Fitting a helical minibinder to a DUF596 protein

How can a small helical protein cover a surface where greasy side chains lie beside charged ones? The target, a DUF596 domain-containing protein from Gammaproteobacteria, offers a patch of leucine, methionine and alanine next to a loop rich in aspartate. A binder must exclude water from the nonpolar groups while leaving the charges either solvated or paired.

Target sequence: MIDIDEIGSSVIKSAYGLSMGSIWQHISVECADVPDNDLLRKKIFFCILFKLLDEKRIKLANRGVLWSGSIEQQIEAIQLAWPGNPSHDENDDLDDYGMWFLAKAPCGVVWLLPDGNAIWT

Starting minibinder, 92 residues: MKEYIKELIKALKILKKKAKNKEDAVKLAETVKNPKARLLILITGLNFVGDVNAIQSFIKLVEKYKNDPEFDPFDALRKFIEWMAIKRAHRQ

Predicted complex (target, then binder):
Amino acid sequence: MIDIDEIGSSVIKSAYGLSMGSIWQHISVECADVPDNDLLRKKIFFCILFKLLDEKRIKLANRGVLWSGSIEQQIEAIQLAWPGNPSHDENDDLDDYGMWFLAKAPCGVVWLLPDGNAIWT
Amino acid sequence: MKEYIKELIKALKILKKKAKNKEDAVKLAETVKNPKARLLILITGLNFVGDVNAIQSFIKLVEKYKNDPEFDPFDALRKFIEWMAIKRAHRQ
Repeated sequence: MIDIDEIGSSVIKSAYGLSMGSIWQHISVECADVPDNDLLRKKIFFCILFKLLDEKRIKLANRGVLWSGSIEQQIEAIQLAWPGNPSHDENDDLDDYGMWFLAKAPCGVVWLLPDGNAIWT
Repeated sequence: MKEYIKELIKALKILKKKAKNKEDAVKLAETVKNPKARLLILITGLNFVGDVNAIQSFIKLVEKYKNDPEFDPFDALRKFIEWMAIKRAHRQ
């Protein structure tokens, strides 16, 4: 059976310091052998974001401005912007070139380092 | 719109259409006058020459944000390269 917590831990290790699109891409690697995995990958993605936000390992930002509000409000904002099914825009691409993460995603990830520095992705 | 972005879009279209290998991409970059556009063409060509769909996707991104004064095509290209590096690392 698929262990979402184990996949999440592996993805967080592999994508540390990298962009939101890279987090998604590592999820896709972990789920490569699972057919029809769109909903599974989406579930894991938001679980990882929630965990990283809750543990204060990341913040979300857009164009240099940190997001505010509850974790739930921030997650909901990304969910509302998530590409529709079916896709109507080639910039809704989550898989071939990750163009949704470059063109339409409402925010990016800022990694909070133990020394107080940040990695703005 | 920053002036170098006009030159970048023009050169990206030529890169997509005419460059077949890294040497072609280098030669194309040498014809680009603006230093920022030249560097962007060189980096794009060295990473993506021959991948028409990748280059087209980057063209569409630049065109979408060409009038946004906060758009940074170097940052966008870095993230796109990051994506493709992970994709290639997981193919044998």

Every structure and outcome described here is computed rather than measured.

At the start, binder helix 4 lies against target Y97, M99, L102 and A103, while helix 5 reaches from that patch to target S22, Q25, H26 and V29. Residues belong to the binder unless marked as the target's. Each round mutates the current lead, meaning the best design so far, and is compared with it.

Round 1. What does K64→G + I86→K do to the starting design?

Result: It ranks far worse and is dropped. I86 rests against target S22, Q25 and H26, and K64 only grazes the target, but the variant cannot be placed reliably. A charge in the isoleucine's place may be costly, and glycine may loosen helix 4.

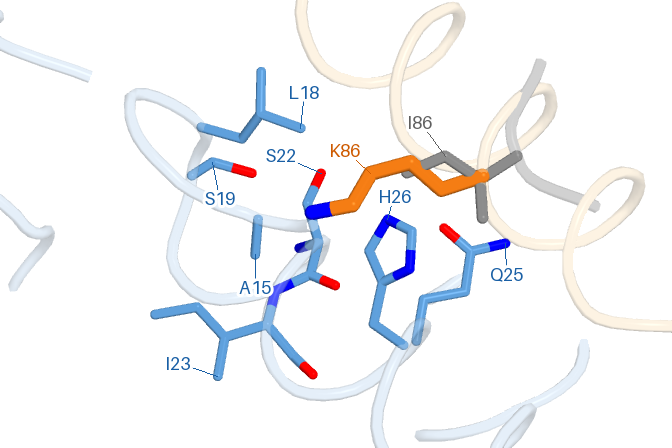
I86→K overlaid on the earlier pose, with the old side chain gray, the new one orange and target residues, including S22, Q25 and H26, blue. Each close-up shows one of several predicted models, with close polar atoms joined by dashes; the text goes by what most predictions agree on, which may be fewer bonds.

Round 2. How does L39→Q + W83→Y fare?

Result: Predicted binding is improved, and this becomes the current lead. Position 39 in helix 3 has no lasting target contact before or after. In helix 5, tyrosine keeps tryptophan's contacts with target G21, Q25, L94 and G98, gives up target D95 to Y97 and F101, reaches target L102 and hydrogen-bonds to target Q25.

The binder also shifts: K60 trades its salt bridge with target E90 for one with target D92, K64 pairs with target D96, and L61 meets target L94. The smaller ring may allow this seating, though neither mutation is tested alone.

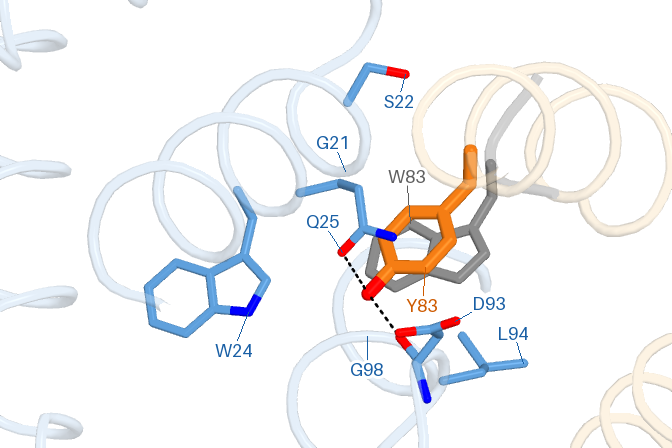
W83→Y among target G21, Q25, L94 and G98.

Round 3. What follows from L61→R + K87→G?

Result: The predicted effect is strongly negative, so the lead stands. L61 sits among target L94, M99 and L102, and K87 forms a salt bridge with target D93. No dependable complex emerges for the variant, plausibly because arginine brings charge into a nonpolar patch while glycine weakens helix 5.

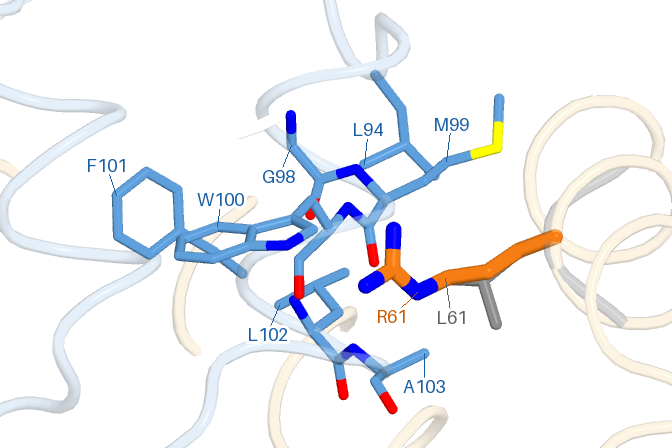
L61→R overlaid on the earlier pose, near target L94, M99 and L102.

Round 4. Where does Y83→E + K87→L rank?

Result: Far worse, and it is discarded. The pair removes the ring lying against target L94, G98 and L102 and the charge paired with target D93, leaving the binder's position uncertain. Glutamate probably suits a nonpolar site beside an acidic loop poorly, but this round cannot divide the blame.

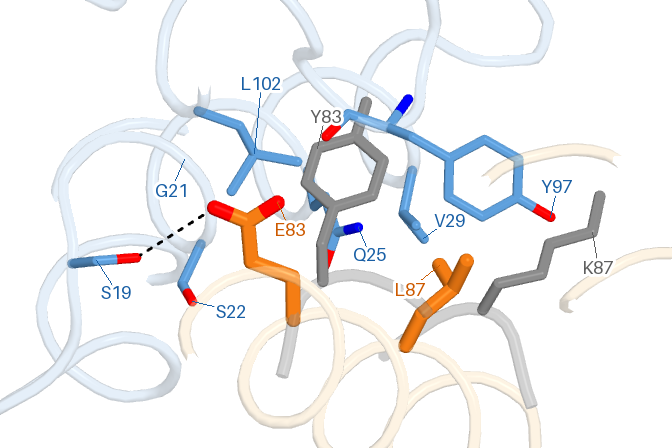
Y83→E + K87→L with target G21, Q25, V29 and L102.

Round 5. What happens with K60→V + L61→W in helix 4?

Result: The design is much less likely to bind, by the model, and is set aside. It finds no convincing fit. Valine cannot reproduce the salt bridge to target D92, and tryptophan may be too large for leucine's place among target L94, M99 and L102.

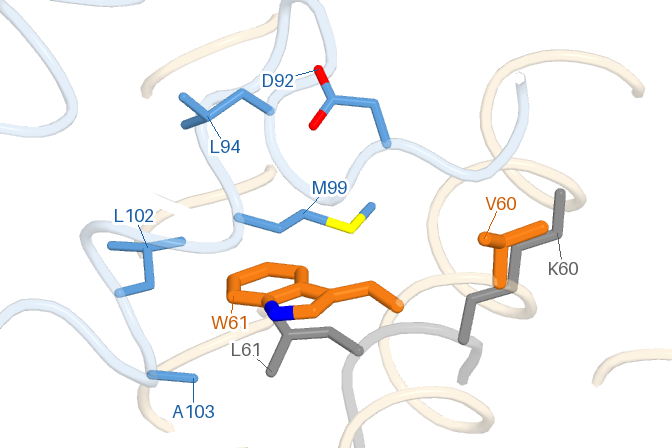
K60→V + L61→W beside target D92, L94, M99 and L102.

Round 6. How does E70→I + Y83→Q compare?

Result: It ranks worse and is not kept. Loop residue 70 retains its backbone hydrogen bond to target R63 but loses the salt bridge and packing there. Glutamine at 83 still touches target G21, L94 and L102, but no longer target Q25 or G98. Either loss could account for the decline.

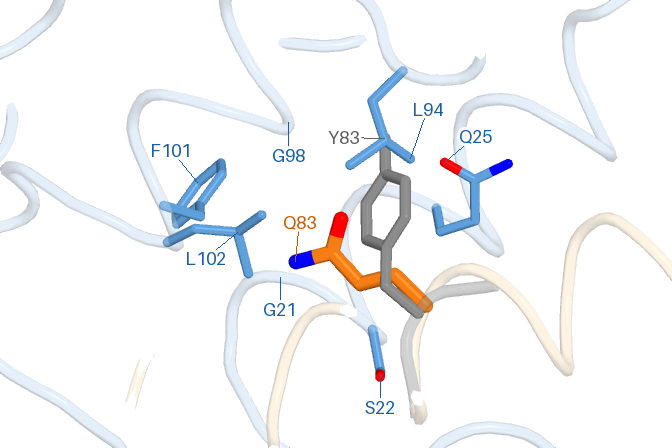
Y83→Q with target G21, Q25, L94 and L102.

Round 7. What is the effect of V52→L + H90→F?

Result: The pair is predicted to be helpful and is carried forward. Position 52 in helix 4 makes no consistent target contact either way. In helix 5, histidine touches only target V29, whereas phenylalanine also covers target H26. Y83 now bonds to target Q25 through its backbone instead of its side chain. Broader nonpolar contact at 90 is a reasonable explanation, although L52 may contribute.

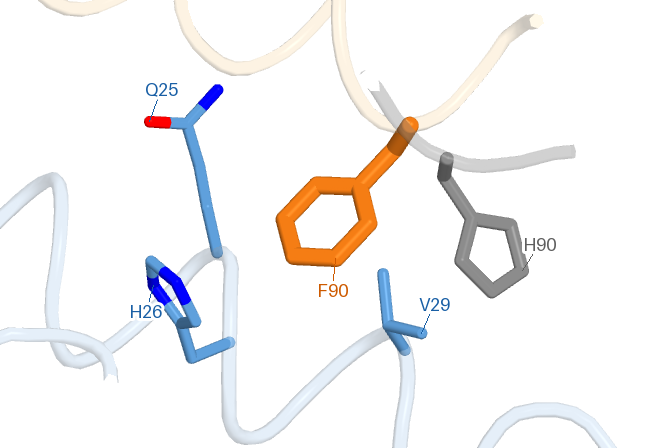
H90→F beside target Q25, H26 and V29.

Round 8. What comes of R78→F + F90→K in helix 5?

Result: Predicted binding is reduced, and the lead stays. R78 only brushes target T121, and its replacement finds no regular partner. Lysine at 90 keeps target V29 but loses target H26, suggesting that a flexible, charged chain covers this surface less well than a ring.

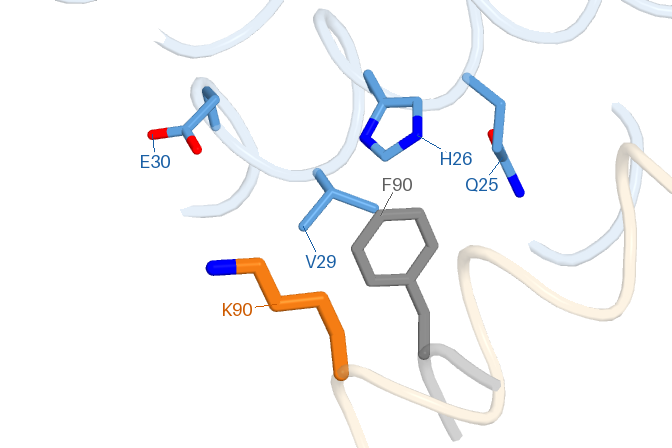
F90→K near target H26, V29 and E30.

Round 9. And Y65→F + F90→K?

Result: This ranks worse and is dropped too. In helix 4, F65 preserves tyrosine's contacts with target M99, A103 and K104, though L61 slips off target M99. K90 again loses target H26. That repeated loss points toward position 90 without clearing the mutation at 65.

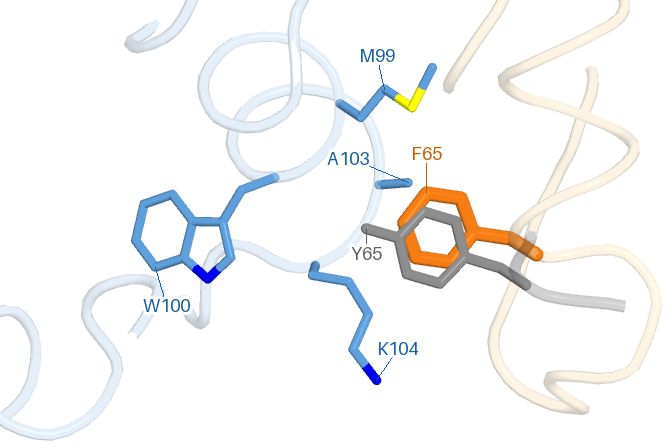
Y65→F with target M99, A103 and K104.

Round 10. What does Y83→F do alone?

Result: It is predicted to be harmful, so tyrosine remains. Phenylalanine still lies against target Q25, L94, G98 and L102, but the hydrogen bond to the backbone of target D93 disappears, as does the one from residue 83's backbone to target Q25. Only the hydroxyl differs, so it appears to help anchor the ring at the acidic loop.

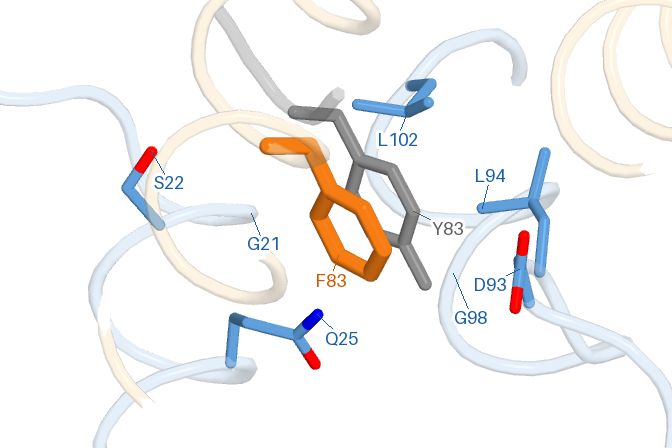
Y83→F among target Q25, D93, L94 and L102.

Round 11. How does the single mutation L61→F fare?

Result: Predicted binding is sharply reduced, and the mutation is rejected. Leucine nestles among target L94, M99 and L102, whereas the variant has no trustworthy placement. Both side chains are nonpolar, so size or shape is the likely problem, which also fits the arginine and tryptophan variants.

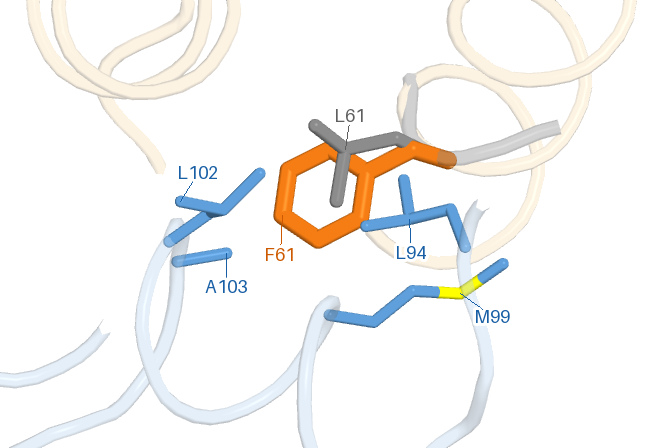
L61→F overlaid on the earlier pose, near target L94, M99 and L102.

Round 12. What about E70→V + D75→Y?

Result: The predicted effect is strongly negative, and the lead holds. As in round 6, position 70 keeps its backbone bond to target R63 and forfeits the salt bridge. Position 75 in helix 5 exchanges a faint contact with target L102 for one with target T121. The lost charge pair probably matters, but the contacts do not explain so large a drop.

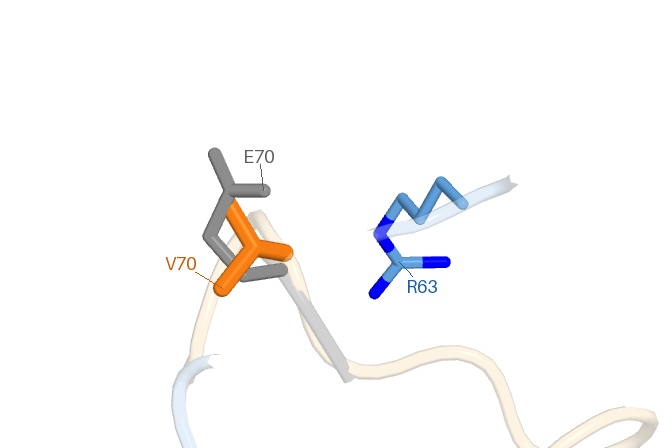
E70→V beside target R63.

Round 13. Where does D75→P + F90→K rank?

Result: It ranks worse and is left behind. P75 has no persistent target contact, K90 merely skims target S14 and H26, and E70 loses its backbone bond to target R63. Proline may disturb helix 5. Lysine at 90 has now accompanied three declines, always with another mutation.

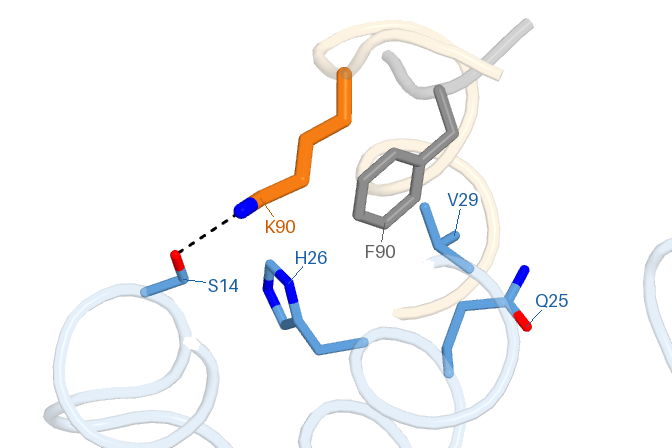
F90→K with target S14, H26 and V29.

Round 14. What does K64→L + I86→Y bring?

Result: By the model, binding becomes much less likely, so neither is kept. In the lead, K64 pairs with target D96 and leans on target M99, while I86 fits against target S22, Q25 and H26. The variant settles into no clear arrangement, perhaps through the missing salt bridge, crowding by tyrosine, or both.

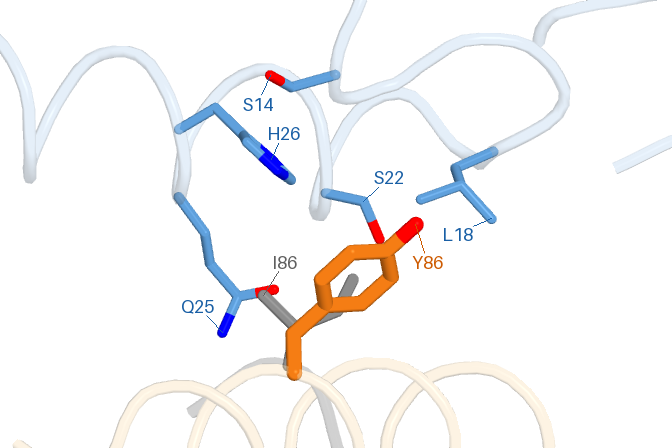
I86→Y overlaid on the earlier pose, near target S22, Q25 and H26.

Round 15. How does K60→F + K79→I compare?

Result: It ranks far worse and is discarded. K60 pairs with target D92 and touches target M99, and K79 lies on target L102. Without them the binder cannot be positioned with confidence. Removing two positive charges may weaken attraction to this acidic site.

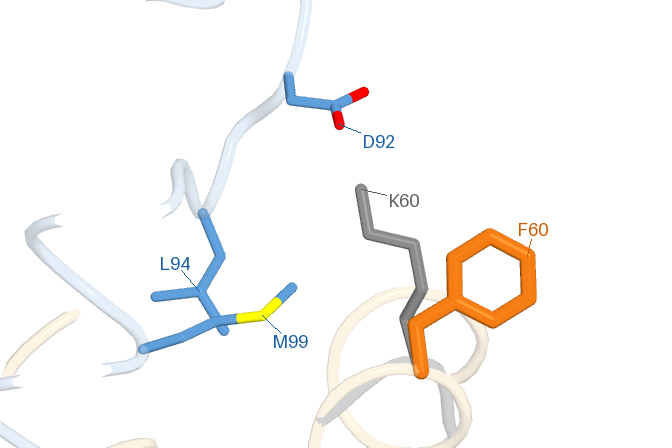
K60→F overlaid on the earlier pose, near target D92, L94 and M99.

Round 16. What happens with V26→L + Y65→F?

Result: The pair is predicted to be very harmful, and the lead is retained. V26 in helix 2 has no stable target contact, Y65 covers target M99, A103 and K104, and the variant yields no reliable complex. Because F65 keeps those contacts in round 9, L26 may be upsetting the binder's own fold, although the contacts cannot show this.

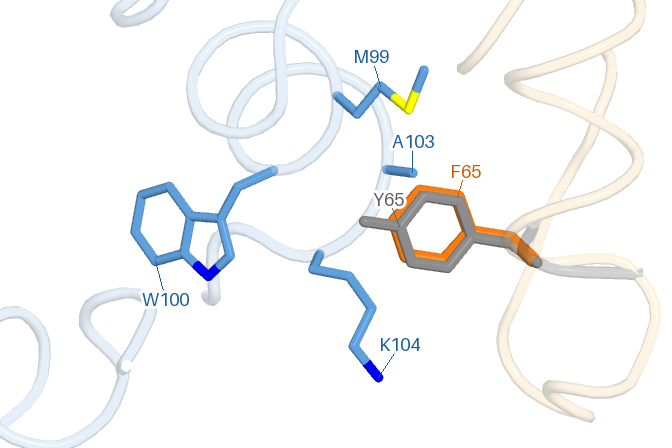
Y65→F overlaid on the earlier pose, near target M99, A103 and K104.

Round 17. What does K87→L do by itself?

Result: The predicted effect is positive, giving a new current lead. K87 by now touches target D93 without a salt bridge. Leucine preserves that contact, and R78 gains a hydrogen bond to the backbone of target T121. Leucine may steady helix 5 while shedding an unpaired charge. This also suggests that Y83→E is the main problem in round 4, though the lead there is different.

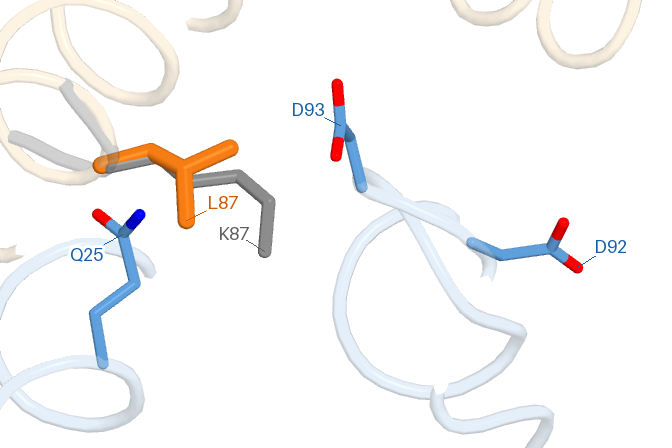
K87→L beside target Q25, D92 and D93.

Round 18. How does A76→L + L87→T in helix 5 fare?

Result: Predicted binding is greatly reduced, and both are dropped. A76 just reaches target L102 and L87 rests on target D93, while the variant's placement is unresolved. Leucine may overfill alanine's space, and threonine, branched close to the backbone, tends to destabilize helices.

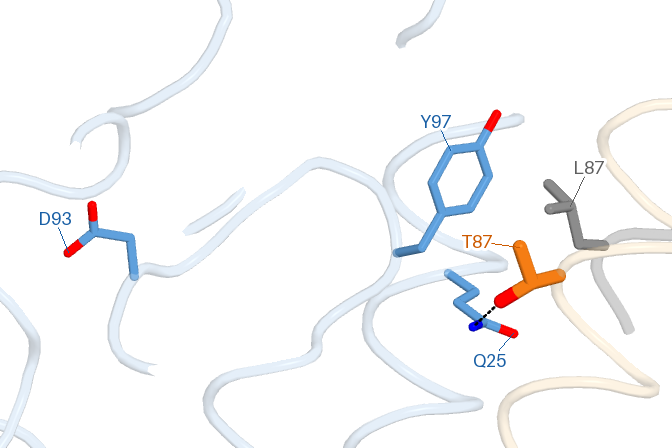
L87→T with target Q25, D93 and Y97.

Round 19. What is the effect of K60→Q + Y65→N?

Result: The design ranks far worse, leaving the lead in place. No credible bound arrangement is found. Glutamine lacks the charge to pair with target D92, and asparagine is probably too small and polar to replace a ring across target M99, A103 and K104.

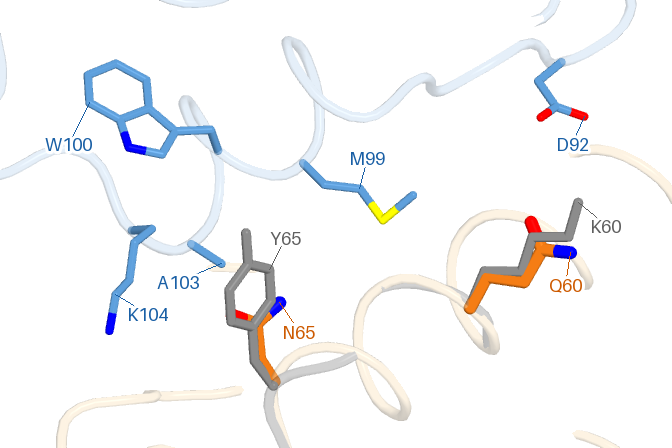
K60→Q + Y65→N overlaid on the earlier pose, near target D92, M99, A103 and K104.

The best design is the lead from round 17, carrying L39→Q + V52→L + W83→Y + K87→L + H90→F. It ranks far better than the start, and its interface is predicted with confidence.

Final sequence: MKEYIKELIKALKILKKKAKNKEDAVKLAETVKNPKARQLILITGLNFVGDLNAIQSFIKLVEKYKNDPEFDPFDALRKFIEYMAILRAFRQ

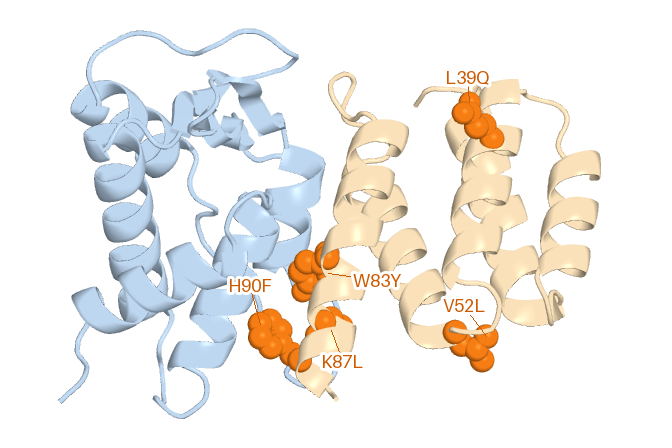
The final complex, with the target pale blue, the binder pale orange and side chains that differ from the start as orange spheres.

For this target, the predictions favor a closely fitted nonpolar center with charge pairs around it. At the center they prefer leucine at binder position 61, against target L94, M99 and L102, and tyrosine at 83, whose ring packs while its hydroxyl reaches the backbone of target D93. Single mutations support both choices, as well as leucine over lysine at 87. Paired mutations suggest, less firmly, an aromatic ring at 65, isoleucine at 86 and phenylalanine at 90 over target H26 and V29.

At the rim, the favored design pairs K60 with target D92, K64 with target D96 and E70 with target R63, although none of these is tested alone. The predictions argue against removing those charges, enlarging residue 61, taking the ring or hydroxyl from 83, or putting charges at 61, 83, 86 or 90. Variants that bring glycine or proline into the contact helices also rank worse. Added nonpolar surface appears to help only where it fits and leaves the polar partners satisfied.